# A nanobody on the strands and loops of Spaetzle 3

The nanobody covered a mixed surface on the Spaetzle domain of Drosophila melanogaster protein spaetzle 3. Strands and neighbouring loops presented a hydrophobic patch, bordered by a short helix and by oppositely charged side chains. All structures and shifts in binding described here came from computation, not experiment.

Target sequence: ACESKIEIVTPYWASNSAGKIRAIVNTQHFEQAIHQEVCSNTQTPRCEGECGCEQKYKWHRLLAYDPDNDCKGIFMDWFLFPSCCVCRC

Starting nanobody: QVQLQESGGGLVQAGGSLRLSCAASGSPISKYLIGWYRQAPGKEREFVAAIFLFDLTFYRDSVKGRFTISRDNAKNTVYLQMNSLKPEDTAVYYCAANDIEALDDDYYWGQGTQVTVSS

In silico complex, binder last:
């Protein structure tokens, strides 16, 4: 019903569950790729009127660091990324 | 829940070496991102080194090349080999565990071991 694009991303930054910006660890020997599905449109011919295409998200646990605080070091954190696109009325 | 116990601290002359151990119980260390942190008097706790899946290691720049983190899963222990020690390395050293797959972001901390480097 709703159109979406499935893509693989290697994010450099993301907001965690507390809304704090983290840098995501990606090195030559270790990449944290995410498979995500992003809504292409807010409505489609099969999802219109009182209905709309709603972006859903899921949590991913990633290795991260705080770009503003070297003292925190490397740690695991939780981040939301697009997971699917659904028609919601 | 993992419990951590540090050992191996002490007094050493500048240029010397020490090996810290972090013995874990209650859970396998392979489930955790394990790190070493240190805190000098009047300063905030700071990251030193960490070991992750596939023995990926990370170091604070000021210790890179001098310190080596490693682990022995059979002994459920993580080590920090500290070479070419400097007076500025003087601190209480803590090991910490962060569960790779846990729903919360809690760290599990040891009690710390004192490292003192005399000039």
């Amino acid at each position: 019903a709703c159109e979406s694009k499935i893509e693989i991303v290697t994010p450099y930054w993301a907001s965690n569950s507390a809304g704090k910006i983290r840098a995501i660890v990606n090195t030559q020997h270790f990449e944290q790729a995410i498979h995500q599905e992003v809504c292409s449109n807010t409505q489609t011919p099969r999802c219109e009127g009182e209905c709309g295409c709603e972006q859903k998200y899921k949590w991913h646990r990633l290795l991260a660091y705080d770009p503003d605080n070297d003292c925190k070091g490397i740690f695991m954190d939780w981040f939301l990324f697009p997971s699917c696109c659904v028609c919601r009325c | 829940q993992v419990q951590l116990q540090e050992s191996g601290g002490g007094l050493v002359q500048a240029g010397g070496s020490l090996r810290l151990s972090c013995a874990a119980s209650g859970s396998p260390i392979s489930k955790y991102l394990i790190g070493w942190y240190r805190q000098a008097p009047g300063k905030e706790r700071e990251f030193v080194a960490a070991i992750f899946l596939f023995d990926l290691t990370f170091y604070r720049d000021s210790v890179k090349g001098r310190f080596t983190i490693s682990r022995d899963n059979a002994k459920n222990t993580v080590y920090l080999q500290m070479n070419s020690l400097k007076p500025e390395d003087t601190a209480v050293y803590y090991c910490a565990a962060n569960d790779i797959e846990a729903l919360d972001d809690d760290y599990y901390w040891g009690q710390g071991t004192q490292v003192t480097v005399s000039s």

Residues are numbered sequentially along each chain, not by an antibody scheme. Initially, binder L33 in CDR1 and F52, L56 and F58 in CDR2 covered the patch formed by target V25, F30, L63, I74, F75 and M76. Binder framework residues Y37, E44, E46 and F47 met the target from C71 to G73, while CDR3 reached target R61 and the strand from F75 to W78. Each candidate was built on and compared with the baseline, the best design up to that point.

## CDR3 at the charged pair, CDR2 at the patch

The first candidate combined F52Y with D105N and scored below the starting design. Binder F52 had rested against target F30, L63 and M76, while binder D105 had formed a salt bridge with target R61, close to the like charge of target D77. The changes added a hydroxyl and removed a charge, but the complex could not be modelled reliably, so neither could be blamed. Both were set aside.

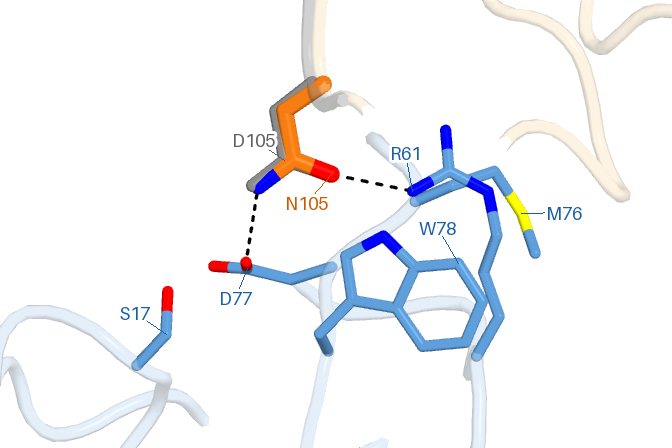
Binder change D105N is shown near target R61 and D77, with the old side chain gray, the new one orange and target residues blue. Throughout, dashed lines are the polar contacts of just the one model drawn; the description keeps to bonds found in a majority of the models.

With A102G, L103P and D105N together, predicted binding was stronger. Binder N105 hydrogen-bonded to both R61 and D77 of the target, suggesting that a neutral amide could engage the pair without repulsion. Binder P103 preserved leucine's backbone hydrogen bond to target W78, whereas G102 lost alanine's and only grazed target R61 and W78. No single change could claim the gain, and all three entered the baseline.

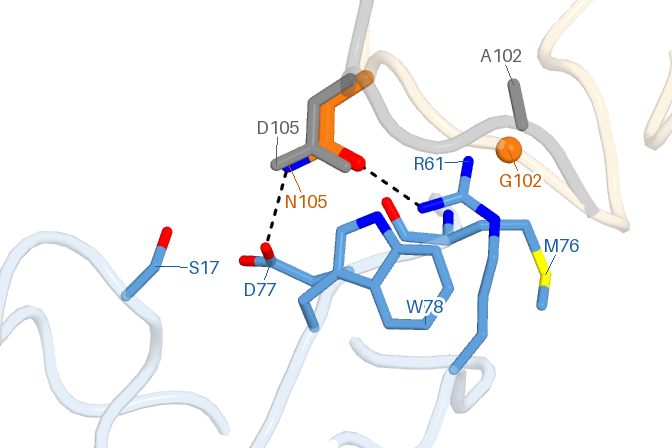
Binder changes D105N and A102G appear beside target R61, D77 and W78.

A candidate carrying L56Y, D99Y and N105R was expected to be a far weaker binder. In the baseline, L56 touched target F30, the D99 backbone bonded to target R61, and N105 engaged the charged pair. Larger side chains may have crowded these sites, but no dependable pose emerged to confirm this. The baseline stood.

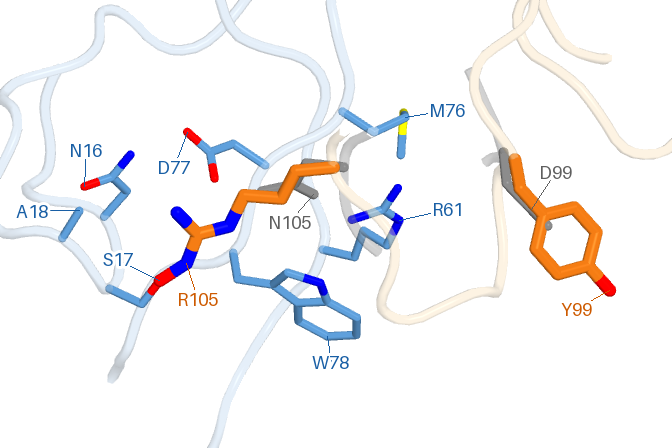
Binder changes N105R and D99Y are drawn with target S17, R61 and D77.

On its own, N105R was expected to hurt. The arginine formed a salt bridge with target D77 and a hydrogen bond with target S17, but gave up asparagine's bond to target R61. Despite some gains elsewhere, binder L33 lost its packing against target M76, as did binder Y107 against target F75. A long, positive side chain beside target R61 may have unsettled the neighbouring fit by more than the salt bridge repaid. Asparagine stayed.

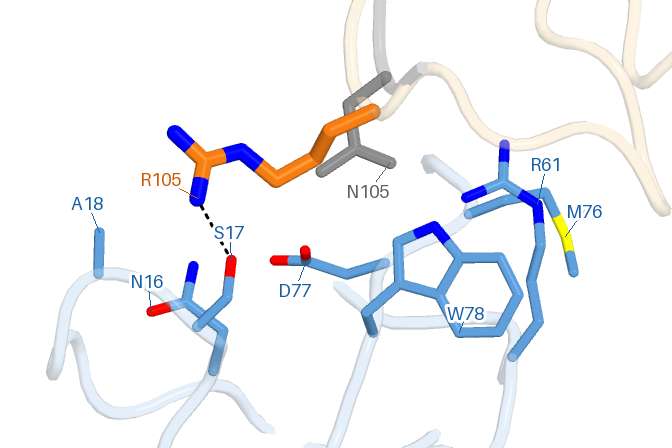
Binder change N105R is shown among target S17, R61 and D77.

## The hydrophobic patch and the strand backbone

Pairing L56I with Y107I was predicted to be severely damaging. Binder L56 had lain against target F30, while binder Y107 had packed against target F75 and hydrogen-bonded to the backbone of target I74. Isoleucine branches closer to the backbone than leucine and lacks tyrosine's ring and hydroxyl, so hydrophobicity alone may have been insufficient. Without a trustworthy pose, the cause remained open, and the pair was dropped.

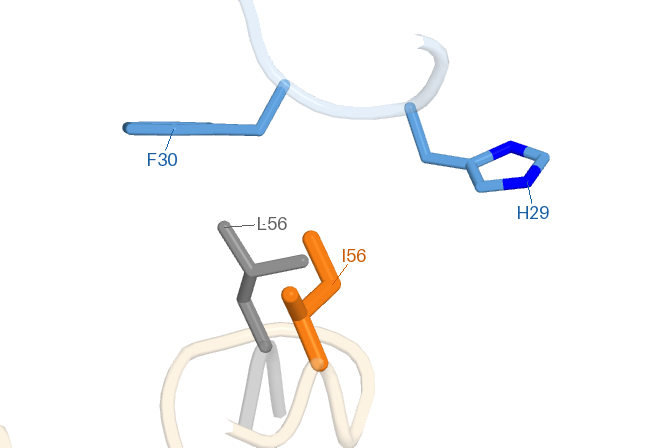
Binder change L56I appears next to target H29 and F30.

The single change N98Q scored above the baseline. Like asparagine, glutamine packed against target M76 and hydrogen-bonded to its backbone. Its extra methylene may have let the amide reach that backbone more comfortably, although the contacts did not explain the gain. Indeed, binder L33 and Y37 lost packing against target M76 and K72, respectively, and binder Y107 lost its bond to target I74. Q98 was carried forward.

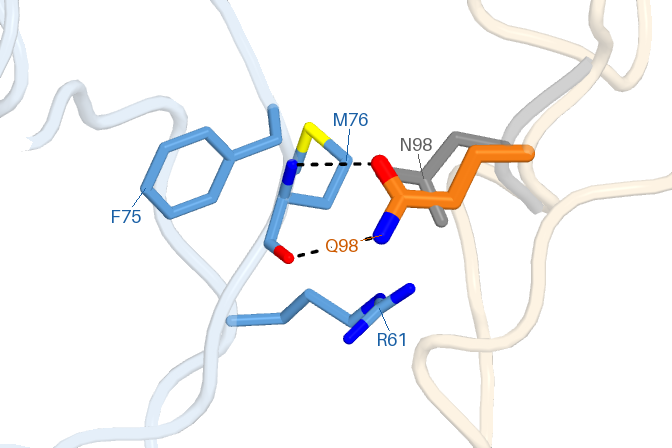
Binder change N98Q is drawn with target R61, F75 and M76.

Together, F52Y, D104S and N105D left predicted binding about the same. Binder Y52 kept phenylalanine's packing partners, and S104 kept the backbone bond to target R61. Binder D105 restored both the salt bridge to target R61 and the unfavourable proximity to target D77. Elsewhere, binder L33 regained target M76, and binder R60 formed a salt bridge with target D70. Either these effects offset one another or asparagine held little advantage at position 105. None of the changes was kept.

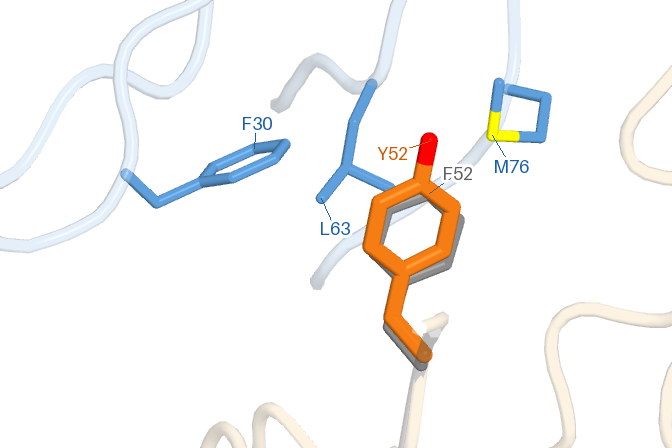
Binder change F52Y is shown against target F30, L63 and M76.

The combination of F52Y, Q98E and G102A scored far below the baseline and was discarded. Binder F52 had sat on the hydrophobic patch, Q98 had bonded to the backbone of target M76, and G102 had made only glancing contact. Charged glutamate cannot donate a hydrogen bond as glutamine can, which offered a plausible explanation. However, Q98E was not isolated, and the new pose was too uncertain to interpret.

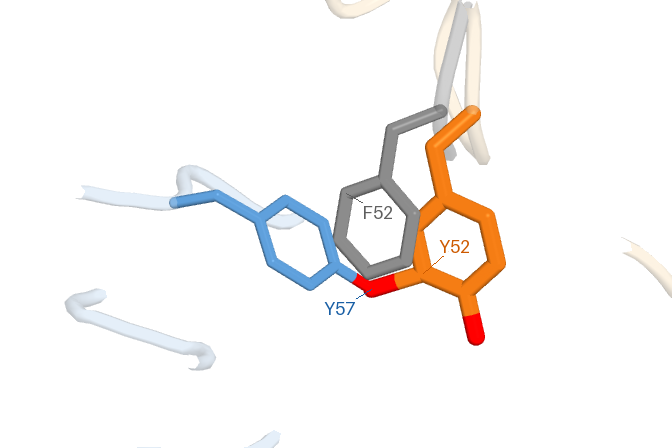
Binder change F52Y appears near target Y57, with the old binder laid onto the new pose.

Taken alone, F52Y was predicted to be tolerated, scoring about level with the baseline. Either ring covered target F30, L63 and M76, so the hydroxyl seemed to add little. Binder L33 regained target M76, while binder E44 slipped away from target C71. Tyrosine by itself was therefore an unlikely cause of the preceding loss, but F52 was retained.

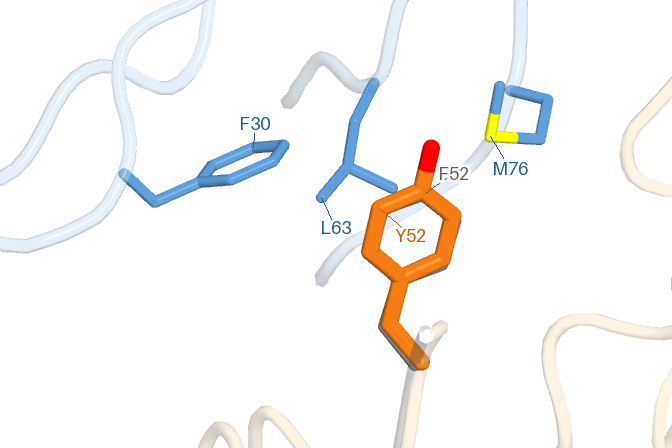
Binder change F52Y is drawn beside target F30, L63 and M76.

## CDR3 along target R61, W78 and F75

Predicted binding was weaker with G102E and D104Q. Binder E102 gained a backbone hydrogen bond to target R61, while Q104 lost the one aspartate had made and scarcely reached that residue. Binder Y37 also recovered its packing against target K72. These exchanges did not clearly account for the decline, though the loop may have missed glycine's flexibility. The baseline was unchanged.

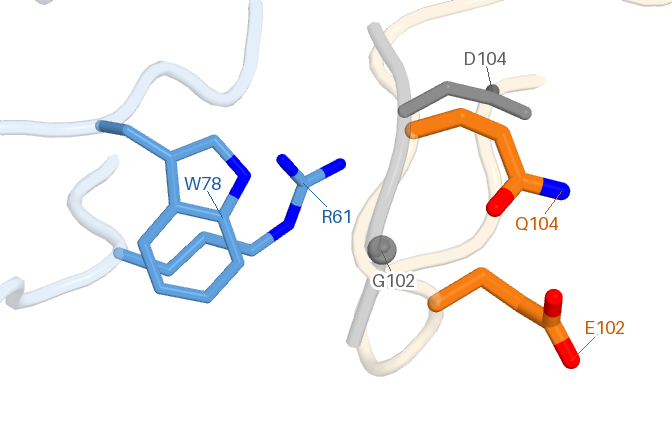
Binder changes G102E and D104Q are shown with target R61 and W78.

The candidate bearing D99I and P103I was expected to be a weaker binder and was not adopted. The backbone bonds from binder position 99 to target R61 and from position 103 to target W78 both survived. Binder Y107 regained its bond to target I74, and binder E44 lost its packing against target C71. The cost may have lain in losing proline's rigidity or a negative charge in the loop near target R61, but the contacts did not settle this.

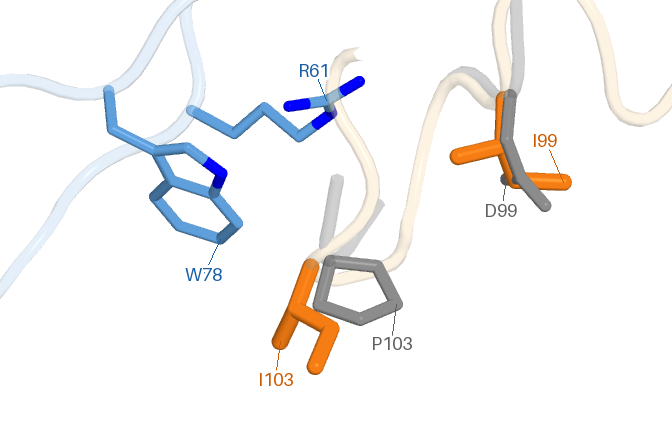
Binder changes D99I and P103I appear alongside target R61 and W78.

Introducing D99E made no appreciable difference to predicted binding. Glutamate preserved the charge and the backbone bond to target R61, and binder F54 picked up contact with target F30. Side-chain length probably mattered little at a position that bound through its main chain. The baseline kept aspartate.

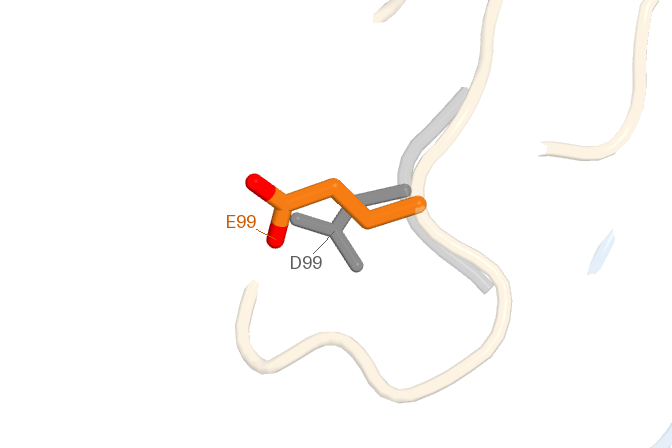
Binder change D99E is shown with no target residue close enough to be drawn.

Combining I100E with Y107V was expected to hurt greatly. Binder E100 maintained isoleucine's backbone bond to target R61. Binder Y107, which by then only brushed target K72, I74 and F75, became a valine with no lasting target contact. Charging a hydrophobic position or removing the ring could each have been costly, and small contact shifts elsewhere did not distinguish between them. Both changes were rejected.

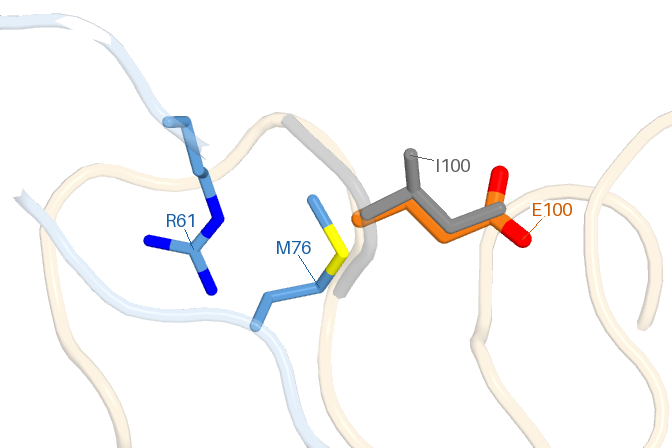
Binder change I100E is drawn near target R61 and M76.

Combining D99E with Y107W was predicted to be advantageous. Binder E99 kept the backbone bond to target R61, while W107 packed against target F75, which tyrosine had only skimmed. Binder L33 lost its packing against target L63. Because D99E alone had been neutral, the gain most likely came from tryptophan, whose larger ring system could better reach the target's phenylalanine. Both changes joined the baseline.

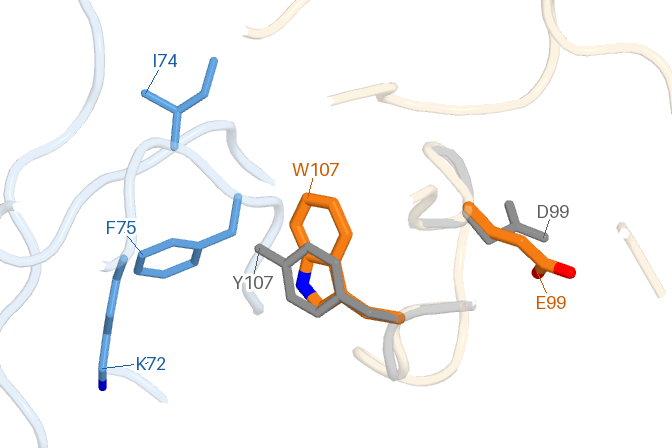
Binder changes D99E and Y107W appear with target K72, I74 and F75.

## The whole interface

The best design carried N98Q, D99E, A102G, L103P, D105N and Y107W, all in CDR3. It scored far above the starting nanobody, and its interface was modelled with confidence.

Final nanobody: QVQLQESGGGLVQAGGSLRLSCAASGSPISKYLIGWYRQAPGKEREFVAAIFLFDLTFYRDSVKGRFTISRDNAKNTVYLQMNSLKPEDTAVYYCAAQEIEGPDNDWYWGQGTQVTVSS

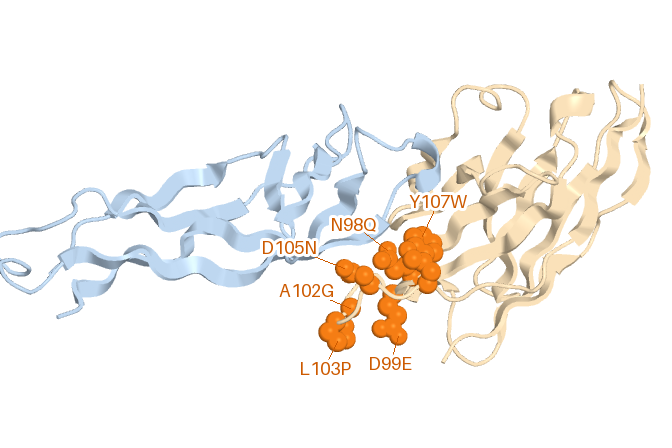
The whole final complex is shown with the target pale blue, the binder pale orange and side chains that differ from the start as orange spheres.

The predictions favoured a binder that covered the target's hydrophobic patch with L33, A50, L56, F58 and an aromatic ring at position 52, while framework residues Y37, E44, E46 and F47 held target C71 to G73. Most of these positions were never varied. The clearest preferences were for glutamine at binder position 98, against target M76, and tryptophan at 107, against target F75.

Around target R61 and W78, binder positions 99, 100, 103 and 104 worked through their backbones, so loop shape probably mattered, and G102 and P103 were favoured as part of a group. At binder position 105, asparagine suited the target's R61 and D77 pair, aspartate was tolerated in one combination, and arginine was disfavoured. The predictions also argued against branched aliphatic residues at binder position 107, glutamate at 98, 100 or 102, and bulky hydrophobic residues at 99, although each of these was tried only alongside other changes.